# Fitting a nanobody to a bacterial degradation protein

How does one protein grip a surface that mixes greasy rings, histidines and charges of both signs? Nonpolar patches need cover, while polar groups that give up water need new partners. Such a site lies across the loops, strand and helix of our target, a degradation protein from the Terrabacteria group, possibly just one domain of it.

Target sequence: MMGQAVDTRSLPVMPFGPFTLRPFAGDQLMLVRVEAPAGAKTPAHAHPHEQMCLVISGRLRFRIGDEERVLGPFEAIHIPSGMEHEAEALEAVVFYDIFHPVREDYLERLAASDECA

Starting nanobody: QVQLVESGGGSVQAGGSLRLSCAASGTTSKINVYGWFRQAPGKEREGVAALRRDTGSTYYADSVKGRFTVSLDNAKNTVYLQMNSLKPEDTALYYCAATHFYDAPPDDPSQYDYWGQGTQVTVSA

Backbone model:
């Protein structure tokens, strides 16, 4: 089967509070375009999925365990499987999250949003 | 689909203890977060405690921290809320909730997909 190509800016939205998520899932990997305004925060959370985050624009603060990092454009961070983390947009941000394996919870929420729309 | 059934509620005098149980059935392997919520008459539903199934991480509201303990028996698909040193302010209808969504804020009821019918806890002065 040939690979699928998309414009990630055009993918369906999975809303999560002030965050706009646009997931693109392969078989084993998921790429998620994320947009958020200044001040948007995630809760502290953990998941078995290994994650990387790549900032495209703006500034994004991460806390992983007891350590804190601020990412600007083209900077990335690795979040190991099971590590508790949280993020805050210090400015309006665009960033991509990459997960292995696929975030099935995201796909379910995306499908449920379409049913309720 | 998931069904949640709470039990263990009742009446107790201040300083007493109760243990709530929430039995989960259905597609419970997909549940990633269990939460306990409560609602007193005339008040909004508030988060009390939560537990992440895969990490065992817990959340407690400030008002119950140190007095309440949430735990999970994976073999029985049953989540518990041990409530010690109960106060009249703890009087409420207590709900068990669950979600597949890993990113759910533990105290945000809008992010939980499945809900029990609730069990009443009444604490006398």
């Amino acid at each position: 089967m040939m690979g699928q190509a998309v414009d990630t800016r055009s993918l369906p939205v999975m809303p999560f509070g002030p965050f706009t998520l646009r997931p693109f899932a392969g078989d084993q990997l998921m790429l998620v375009r994320v947009e958020a305004p200044a001040g948007a925060k995630t809760p502290a959370h953990a998941h078995p999925h290994e994650q990387m985050c790549l900032v495209i624009s703006g500034r994004l603060r991460f806390r992983i365990g007891d350590e804190e990092r601020v990412l600007g454009p083209f900077e990335a961070i690795h979040i190991p499987s099971g590590m508790e983390h949280e993020a805050e947009a210090l400015e309006a941000v665009v960033f991509y999250d990459i997960f292995h394996p696929v975030r099935e919870d995201y796909l379910e929420r995306l499908a449920a949003s379409d049913e309720c729309a | 689909q998931v069904q949640l059934v709470e039990s263990g509620g009742g009446s107790v005098q201040a300083g007493g203890s109760l243990r709530l149980s929430c039995a989960a059935s259905g597609t419970t392997s997909k549940i990633n977060v269990y939460g306990w919520f409560r609602q007193a008459p005339g008040k909004e539903r508030e988060g009390v405690a939560a537990l992440r199934r895969d990490t065992g991480s817990t959340y407690y509201a400030d008002s119950v921290k140190g007095r309440f303990t949430v735990s999970l028996d994976n073999a029985k698909n049953t989540v518990y809320l041990q409530m010690n040193s109960l106060k009249p302010e703890d009087t409420a209808l207590y709900y068990c909730a669950a979600t597949h969504f890993y990113d759910a804020p533990p105290d945000d009821p809008s992010q939980y997909d499945y809900w029990g019918q609730g069990t009443q806890v009444t604490v006398s002065a």

Every structure and outcome here is computed, and none has been tested experimentally. Numbering is sequential along each chain, rather than by an antibody scheme. All mutations are in the nanobody, and each mutant is compared with the parent, the best design so far.

## Arginine 52 to tyrosine

Q: Arg52, in the binding loop CDR2, lies against target His45 and hydrogen-bonds to the backbone of target Ala44. Can tyrosine replace it?

A: The mutation is predicted to be deleterious, with no reliable binding position. Losing the backbone bond may matter in this parent.

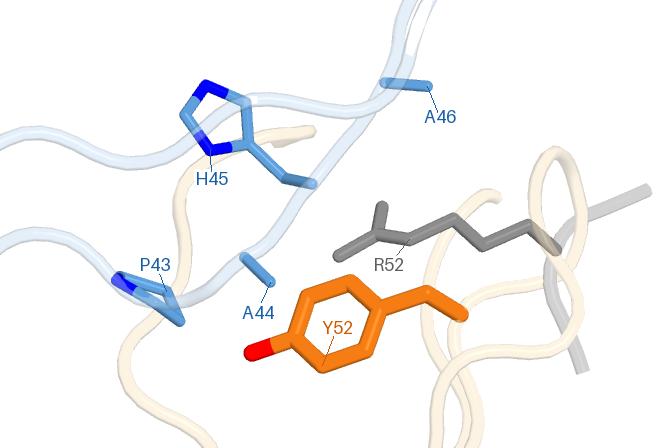
Arginine 52 to tyrosine near target Ala44 and His45, with the old side chain gray, the new one orange and target residues blue. These views use one predicted model apiece and draw its polar contacts as dashes; the text goes by what most predictions agree on, which may be fewer bonds.

## Phenylalanine 101 to leucine

Q: Phe101, in CDR3, touches the target's Met14, Phe16, Tyr106 and Arg109. What does leucine do here?

A: It is predicted to be deleterious, and the docking becomes uncertain. The smaller side chain may leave this patch underfilled.

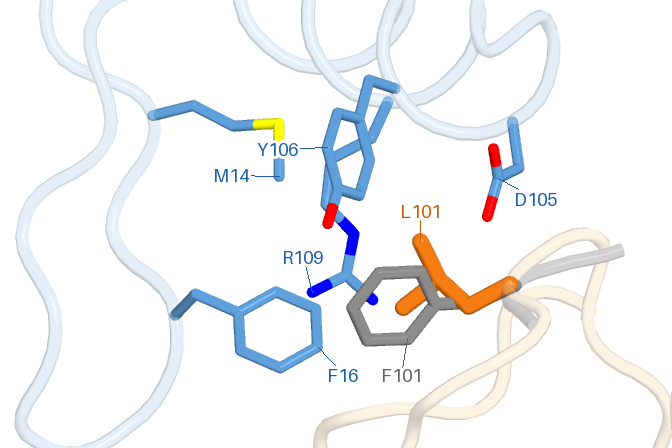
Phenylalanine 101 to leucine beside target Met14, Phe16, Tyr106 and Arg109.

## Histidine 100 to lysine

Q: His100 in CDR3 meets the target's Glu104, Asp105 and Glu108, hydrogen-bonding to the last. Does lysine suit these acids?

A: Lysine is predicted to be deleterious, leaving no dependable complex. Complementary charge apparently cannot replace histidine's geometry.

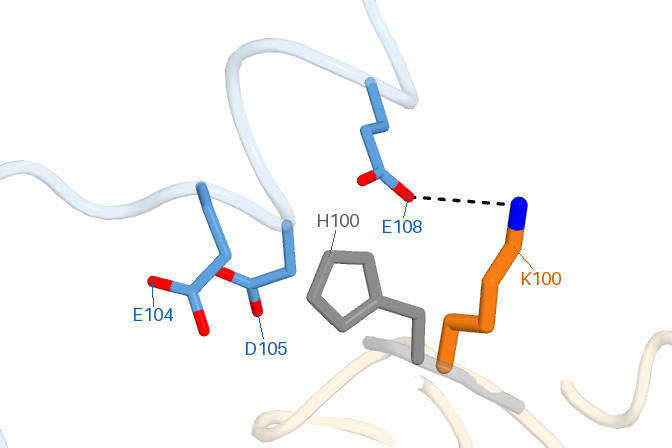
Histidine 100 to lysine near target Glu104, Asp105 and Glu108.

## Glutamine 111 to aspartate

Q: Gln111 in CDR3 hydrogen-bonds to target Arg109. What if it becomes an acid?

A: The change is predicted to be deleterious, and the nanobody's placement is unclear. Aspartate may be too short to keep the bond.

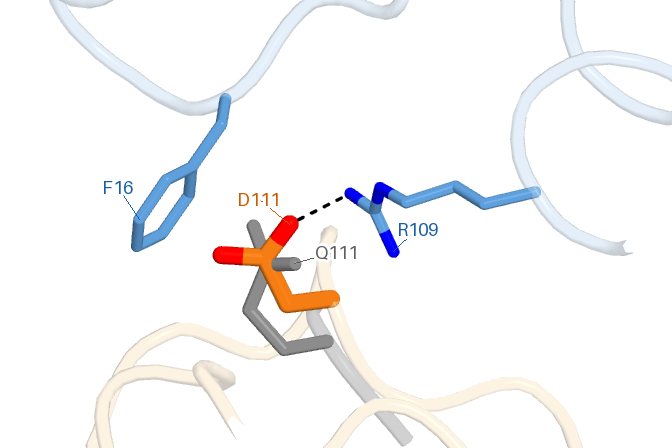
Glutamine 111 to aspartate near target Phe16 and Arg109.

## Phenylalanine 101 to leucine and proline 105 to methionine

Q: Phe101 and its CDR3 neighbour Pro105 both touch target Phe16, and Pro105 also meets target Pro43. What happens when both change?

A: The pair is predicted to be beneficial and becomes the parent. Leu101 contacts the target's Phe16, Asp105, Tyr106 and Arg109, while Met105 adds target Phe19 to proline's partners. Since leucine alone fares worse, methionine's longer nonpolar reach probably compensates.

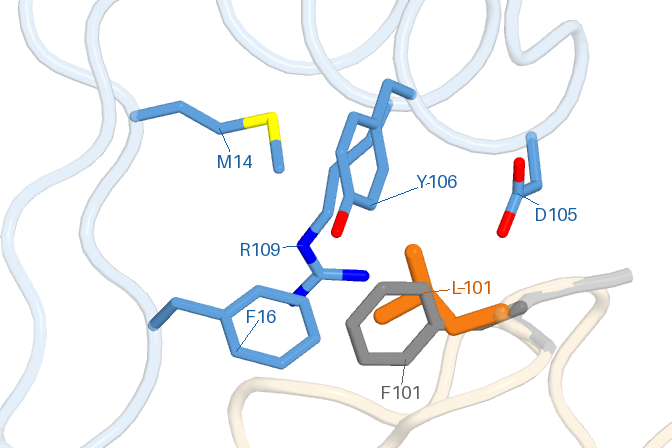
Phenylalanine 101 to leucine among target Phe16, Asp105, Tyr106 and Arg109.

## Leucine 101 to glutamate and tyrosine 102 to phenylalanine

Q: Leu101 covers target Phe16. Tyr102 rests on the target's His47, Pro48 and His49, and its backbone hydrogen-bonds to target Asp105. Can we add a charge and remove a hydroxyl?

A: This is predicted to be strongly deleterious, with no trustworthy docking. A carboxylate against Phe16 is a plausible cause, though the mutations are not separated.

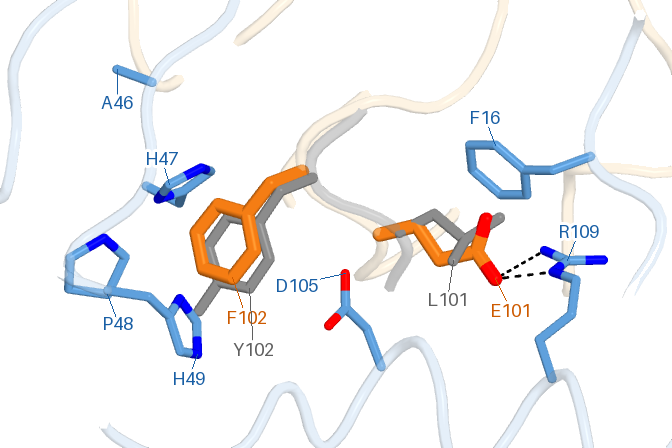
Leucine 101 to glutamate and tyrosine 102 to phenylalanine near target Phe16, His47, Pro48 and His49.

## Arginine 52 to glutamine and aspartate 103 to arginine

Q: Arg52 binds the target's Ala44 backbone. Asp103, in CDR3, forms a salt bridge with target Arg103 and a hydrogen bond with target Tyr106, but lies near the like-charged target Asp105. How does this pair fare?

A: It is predicted to be strongly deleterious, and no clear complex emerges. Charge reversal probably turns the salt bridge into repulsion, although Gln52 may contribute.

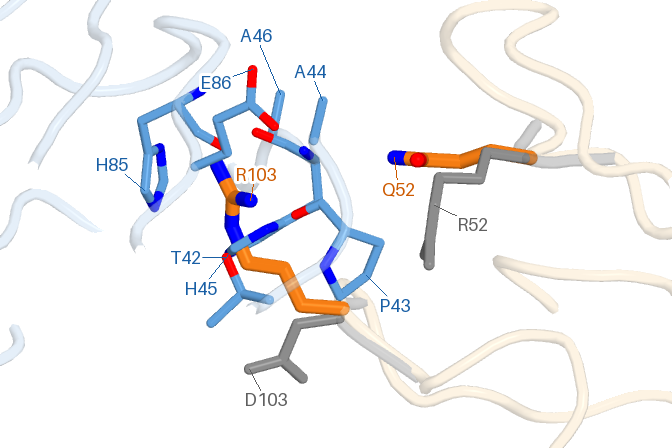
Arginine 52 to glutamine and aspartate 103 to arginine, laid onto the parent's pose near target Pro43, Ala44 and His45.

## Arginine 52 to tyrosine and aspartate 113 to glutamine

Q: Arg52 touches the target's Pro43, Ala44 and His45, and Asp113 in CDR3 forms a salt bridge with target Arg109. What follows from removing both charges?

A: The mutant is predicted to be beneficial and is our new parent. Tyr52 rests on target Pro43, Gln113 hydrogen-bonds to target Glu108, and nanobody Thr55 gains the target's His45 and Ala46. Tyrosine's earlier setback suggests it depends on Gln113, the remodelled CDR3, or both.

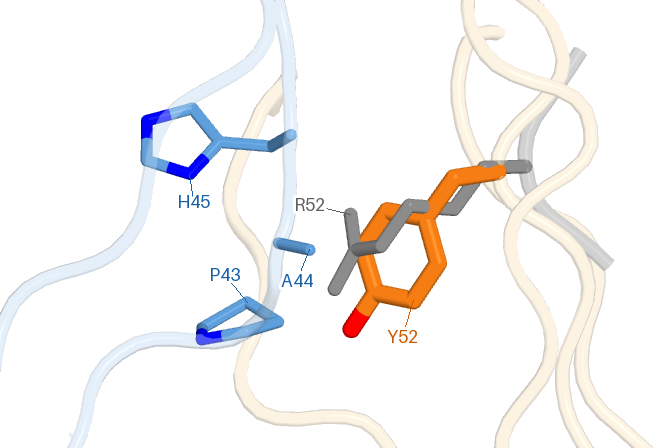
Arginine 52 to tyrosine beside target Pro43, Ala44 and His45.

## Histidine 100 to phenylalanine

Q: His100 touches and hydrogen-bonds to target Glu108. Will a nonpolar ring serve?

A: Phenylalanine is predicted to be deleterious. It still touches Glu108 but cannot hydrogen-bond, and a new salt bridge from nanobody Lys30 to that glutamate apparently does not compensate.

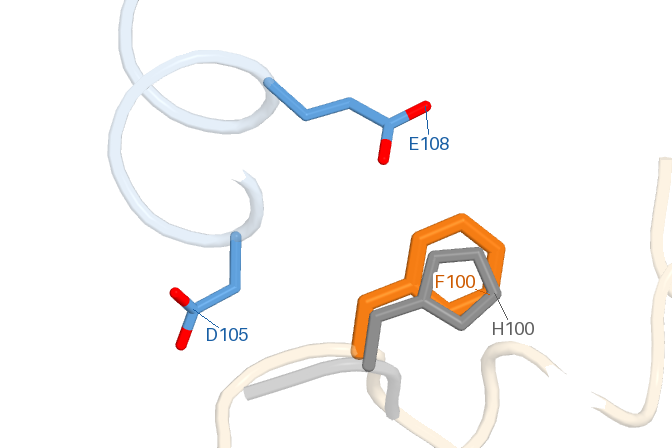
Histidine 100 to phenylalanine near target Asp105 and Glu108.

## Tyrosine 102 to leucine and glutamine 111 to glutamate

Q: Tyr102 spans the target's His47 to His49, and Gln111 now leans on target Phe16. What do leucine and glutamate bring?

A: Together they are predicted to be strongly deleterious, leaving the binding position unresolved. Either the lost ring or a charge beside Phe16 could be responsible.

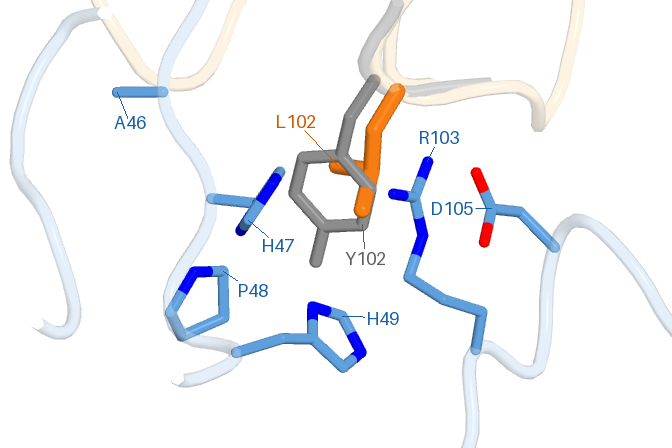
Tyrosine 102 to leucine near target His47, Pro48 and His49.

## Tyrosine 102 to tryptophan and aspartate 103 to serine

Q: Tyr102 covers the target's histidine loop, while Asp103 binds its Arg103 and Tyr106. Can one grow as the other shrinks?

A: The combination is predicted to be strongly deleterious. Trp102 keeps tyrosine's contacts and adds target Arg103, but Ser103 touches only target His45. The lost salt bridge and hydrogen bond are the likelier cause.

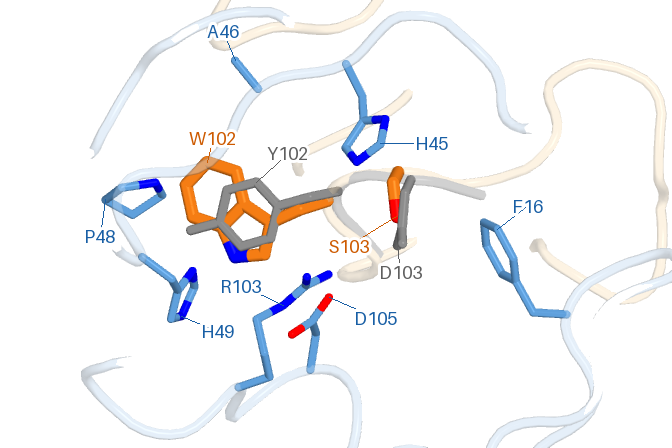
Tyrosine 102 to tryptophan and aspartate 103 to serine near target His45, His49 and Arg103.

## Threonine 55 to tyrosine and methionine 105 to serine

Q: Thr55 in CDR2 touches the target's His45, Ala46 and Glu84, and Met105 covers its Phe16, Pro18, Phe19 and Pro43. What comes of changing their sizes?

A: This mutant is predicted to be strongly deleterious. Tyr55 retains only Glu84, and Ser105 has no lasting target contact. Both losses probably cost something.

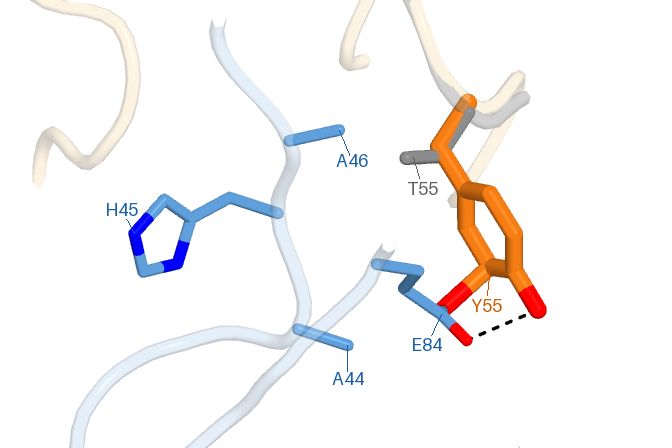
Threonine 55 to tyrosine near target His45, Ala46 and Glu84.

## Aspartate 54 to arginine

Q: Asp54 in CDR2 only grazes the target's Ala46 and His47. Does its charge matter?

A: Arginine is predicted to be beneficial and is carried into the parent. It brushes those residues and target Pro48, while nanobody Met105 loses target Pro43. These contacts do not explain the gain.

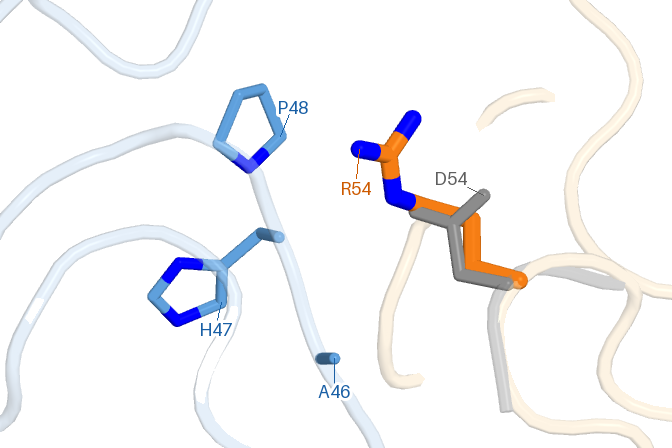
Aspartate 54 to arginine near target Ala46, His47 and Pro48.

## Arginine 53 to lysine and histidine 100 to phenylalanine

Q: Arg53 in CDR2 makes no consistent target contact, whereas His100 bonds to target Glu108. How does replacing both turn out?

A: It is predicted to be deleterious. Lys53 stays clear of the target, and Glu108 loses its hydrogen bonds from nanobody positions 100 and 113, which points toward the phenylalanine.

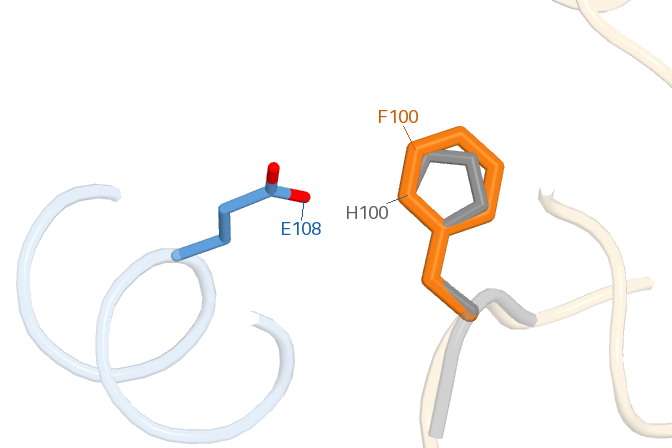
Histidine 100 to phenylalanine beside target Glu108.

## Tyrosine 102 to arginine and proline 106 to leucine

Q: Tyr102 lies on the target's His47, Pro48 and His49, while Pro106 in CDR3 has no regular target partner. Are arginine and leucine accommodated?

A: They are predicted to be strongly deleterious. Arg102 keeps the backbone bond but loses His47, Leu106 gains no partner, and nanobody Thr55 leaves the target's His45 and Glu84. The missing ring or a loosened loop could be to blame.

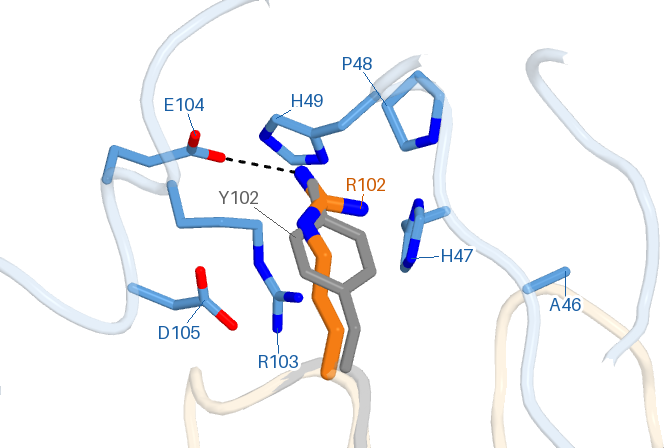
Tyrosine 102 to arginine near target His47, Pro48, His49 and Asp105.

## Histidine 100 to phenylalanine

Q: His100 still bonds to target Glu108. What does phenylalanine alone do in this parent?

A: Again it is predicted to be deleterious. Both Phe100 and nanobody Gln113 are left without a hydrogen bond to Glu108, suggesting that this acid needs polar partners.

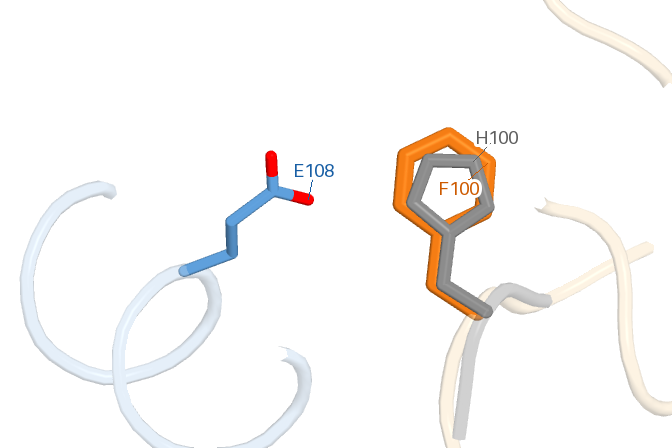
Histidine 100 to phenylalanine next to target Glu108.

## Tyrosine 102 to threonine

Q: Tyr102 reaches across the target's His47, Pro48 and His49. Can a small polar residue stand in?

A: Threonine is predicted to be deleterious. It keeps His47 and the backbone bond, and adds a hydrogen bond to target Arg103, but loses Pro48 and His49. Broad coverage seems worth more than that bond.

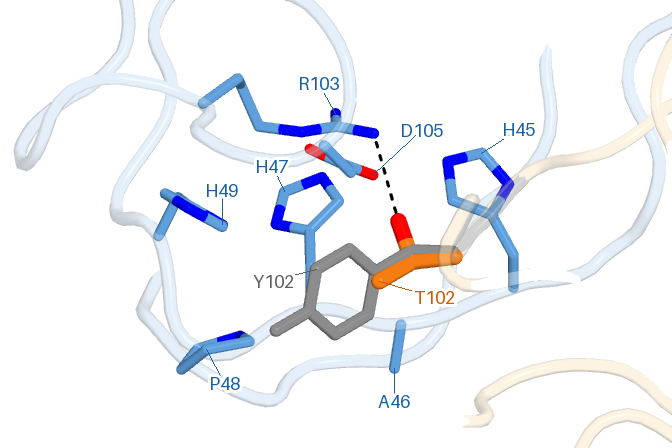
Tyrosine 102 to threonine near target His47, Pro48, His49 and Arg103.

## Arginine 53 to lysine

Q: Arg53 sits clear of the target. What does lysine do by itself?

A: It is predicted to be neutral, and the parent stays. Lys53 also finds no partner, although nanobody Arg54 settles against target Pro48. This supports blaming Phe100 in the earlier pair.

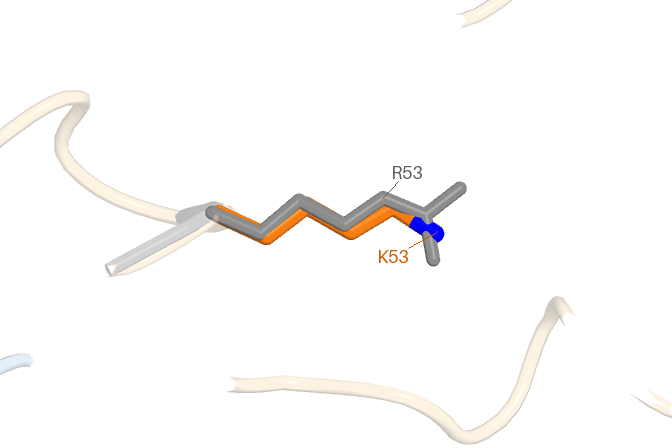
Arginine 53 to lysine, with no target residue close enough to draw.

## What this target wants

The best design carries arginine 52 to tyrosine, aspartate 54 to arginine, phenylalanine 101 to leucine, proline 105 to methionine and aspartate 113 to glutamine. It is predicted to be far better than the start, with a confidently modelled interface.

Final nanobody: QVQLVESGGGSVQAGGSLRLSCAASGTTSKINVYGWFRQAPGKEREGVAALYRRTGSTYYADSVKGRFTVSLDNAKNTVYLQMNSLKPEDTALYYCAATHLYDAMPDDPSQYQYWGQGTQVTVSA

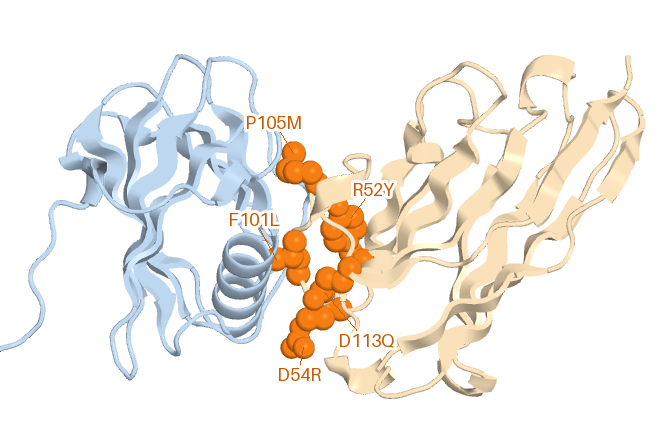
The final complex, with the target pale blue, the nanobody pale orange and side chains that differ from the start as orange spheres.

The predictions favor an interface carried by CDR3. Nanobody Leu101 and Met105, as a pair, give nonpolar cover to target Phe16. Tyrosine's ring at 102 spans the target's His47 to His49, and an acid at 103 meets its Arg103 and Tyr106. His100 and Gln113 supply hydrogen bonds to target Glu108. In CDR2, the favored arrangement puts Tyr52 on target Pro43, a compact Thr55 against target His45, and arginine at 54.

The predictions disfavor lysine or phenylalanine at 100, threonine at 102 and aspartate at 111. With less certainty, since the evidence comes from paired mutations, they argue against acids beside target Phe16, losing the acid at 103, and serine at 105. Context matters too: Leu101 and Tyr52 are each deleterious alone in the starting nanobody, yet both belong to the best predicted design.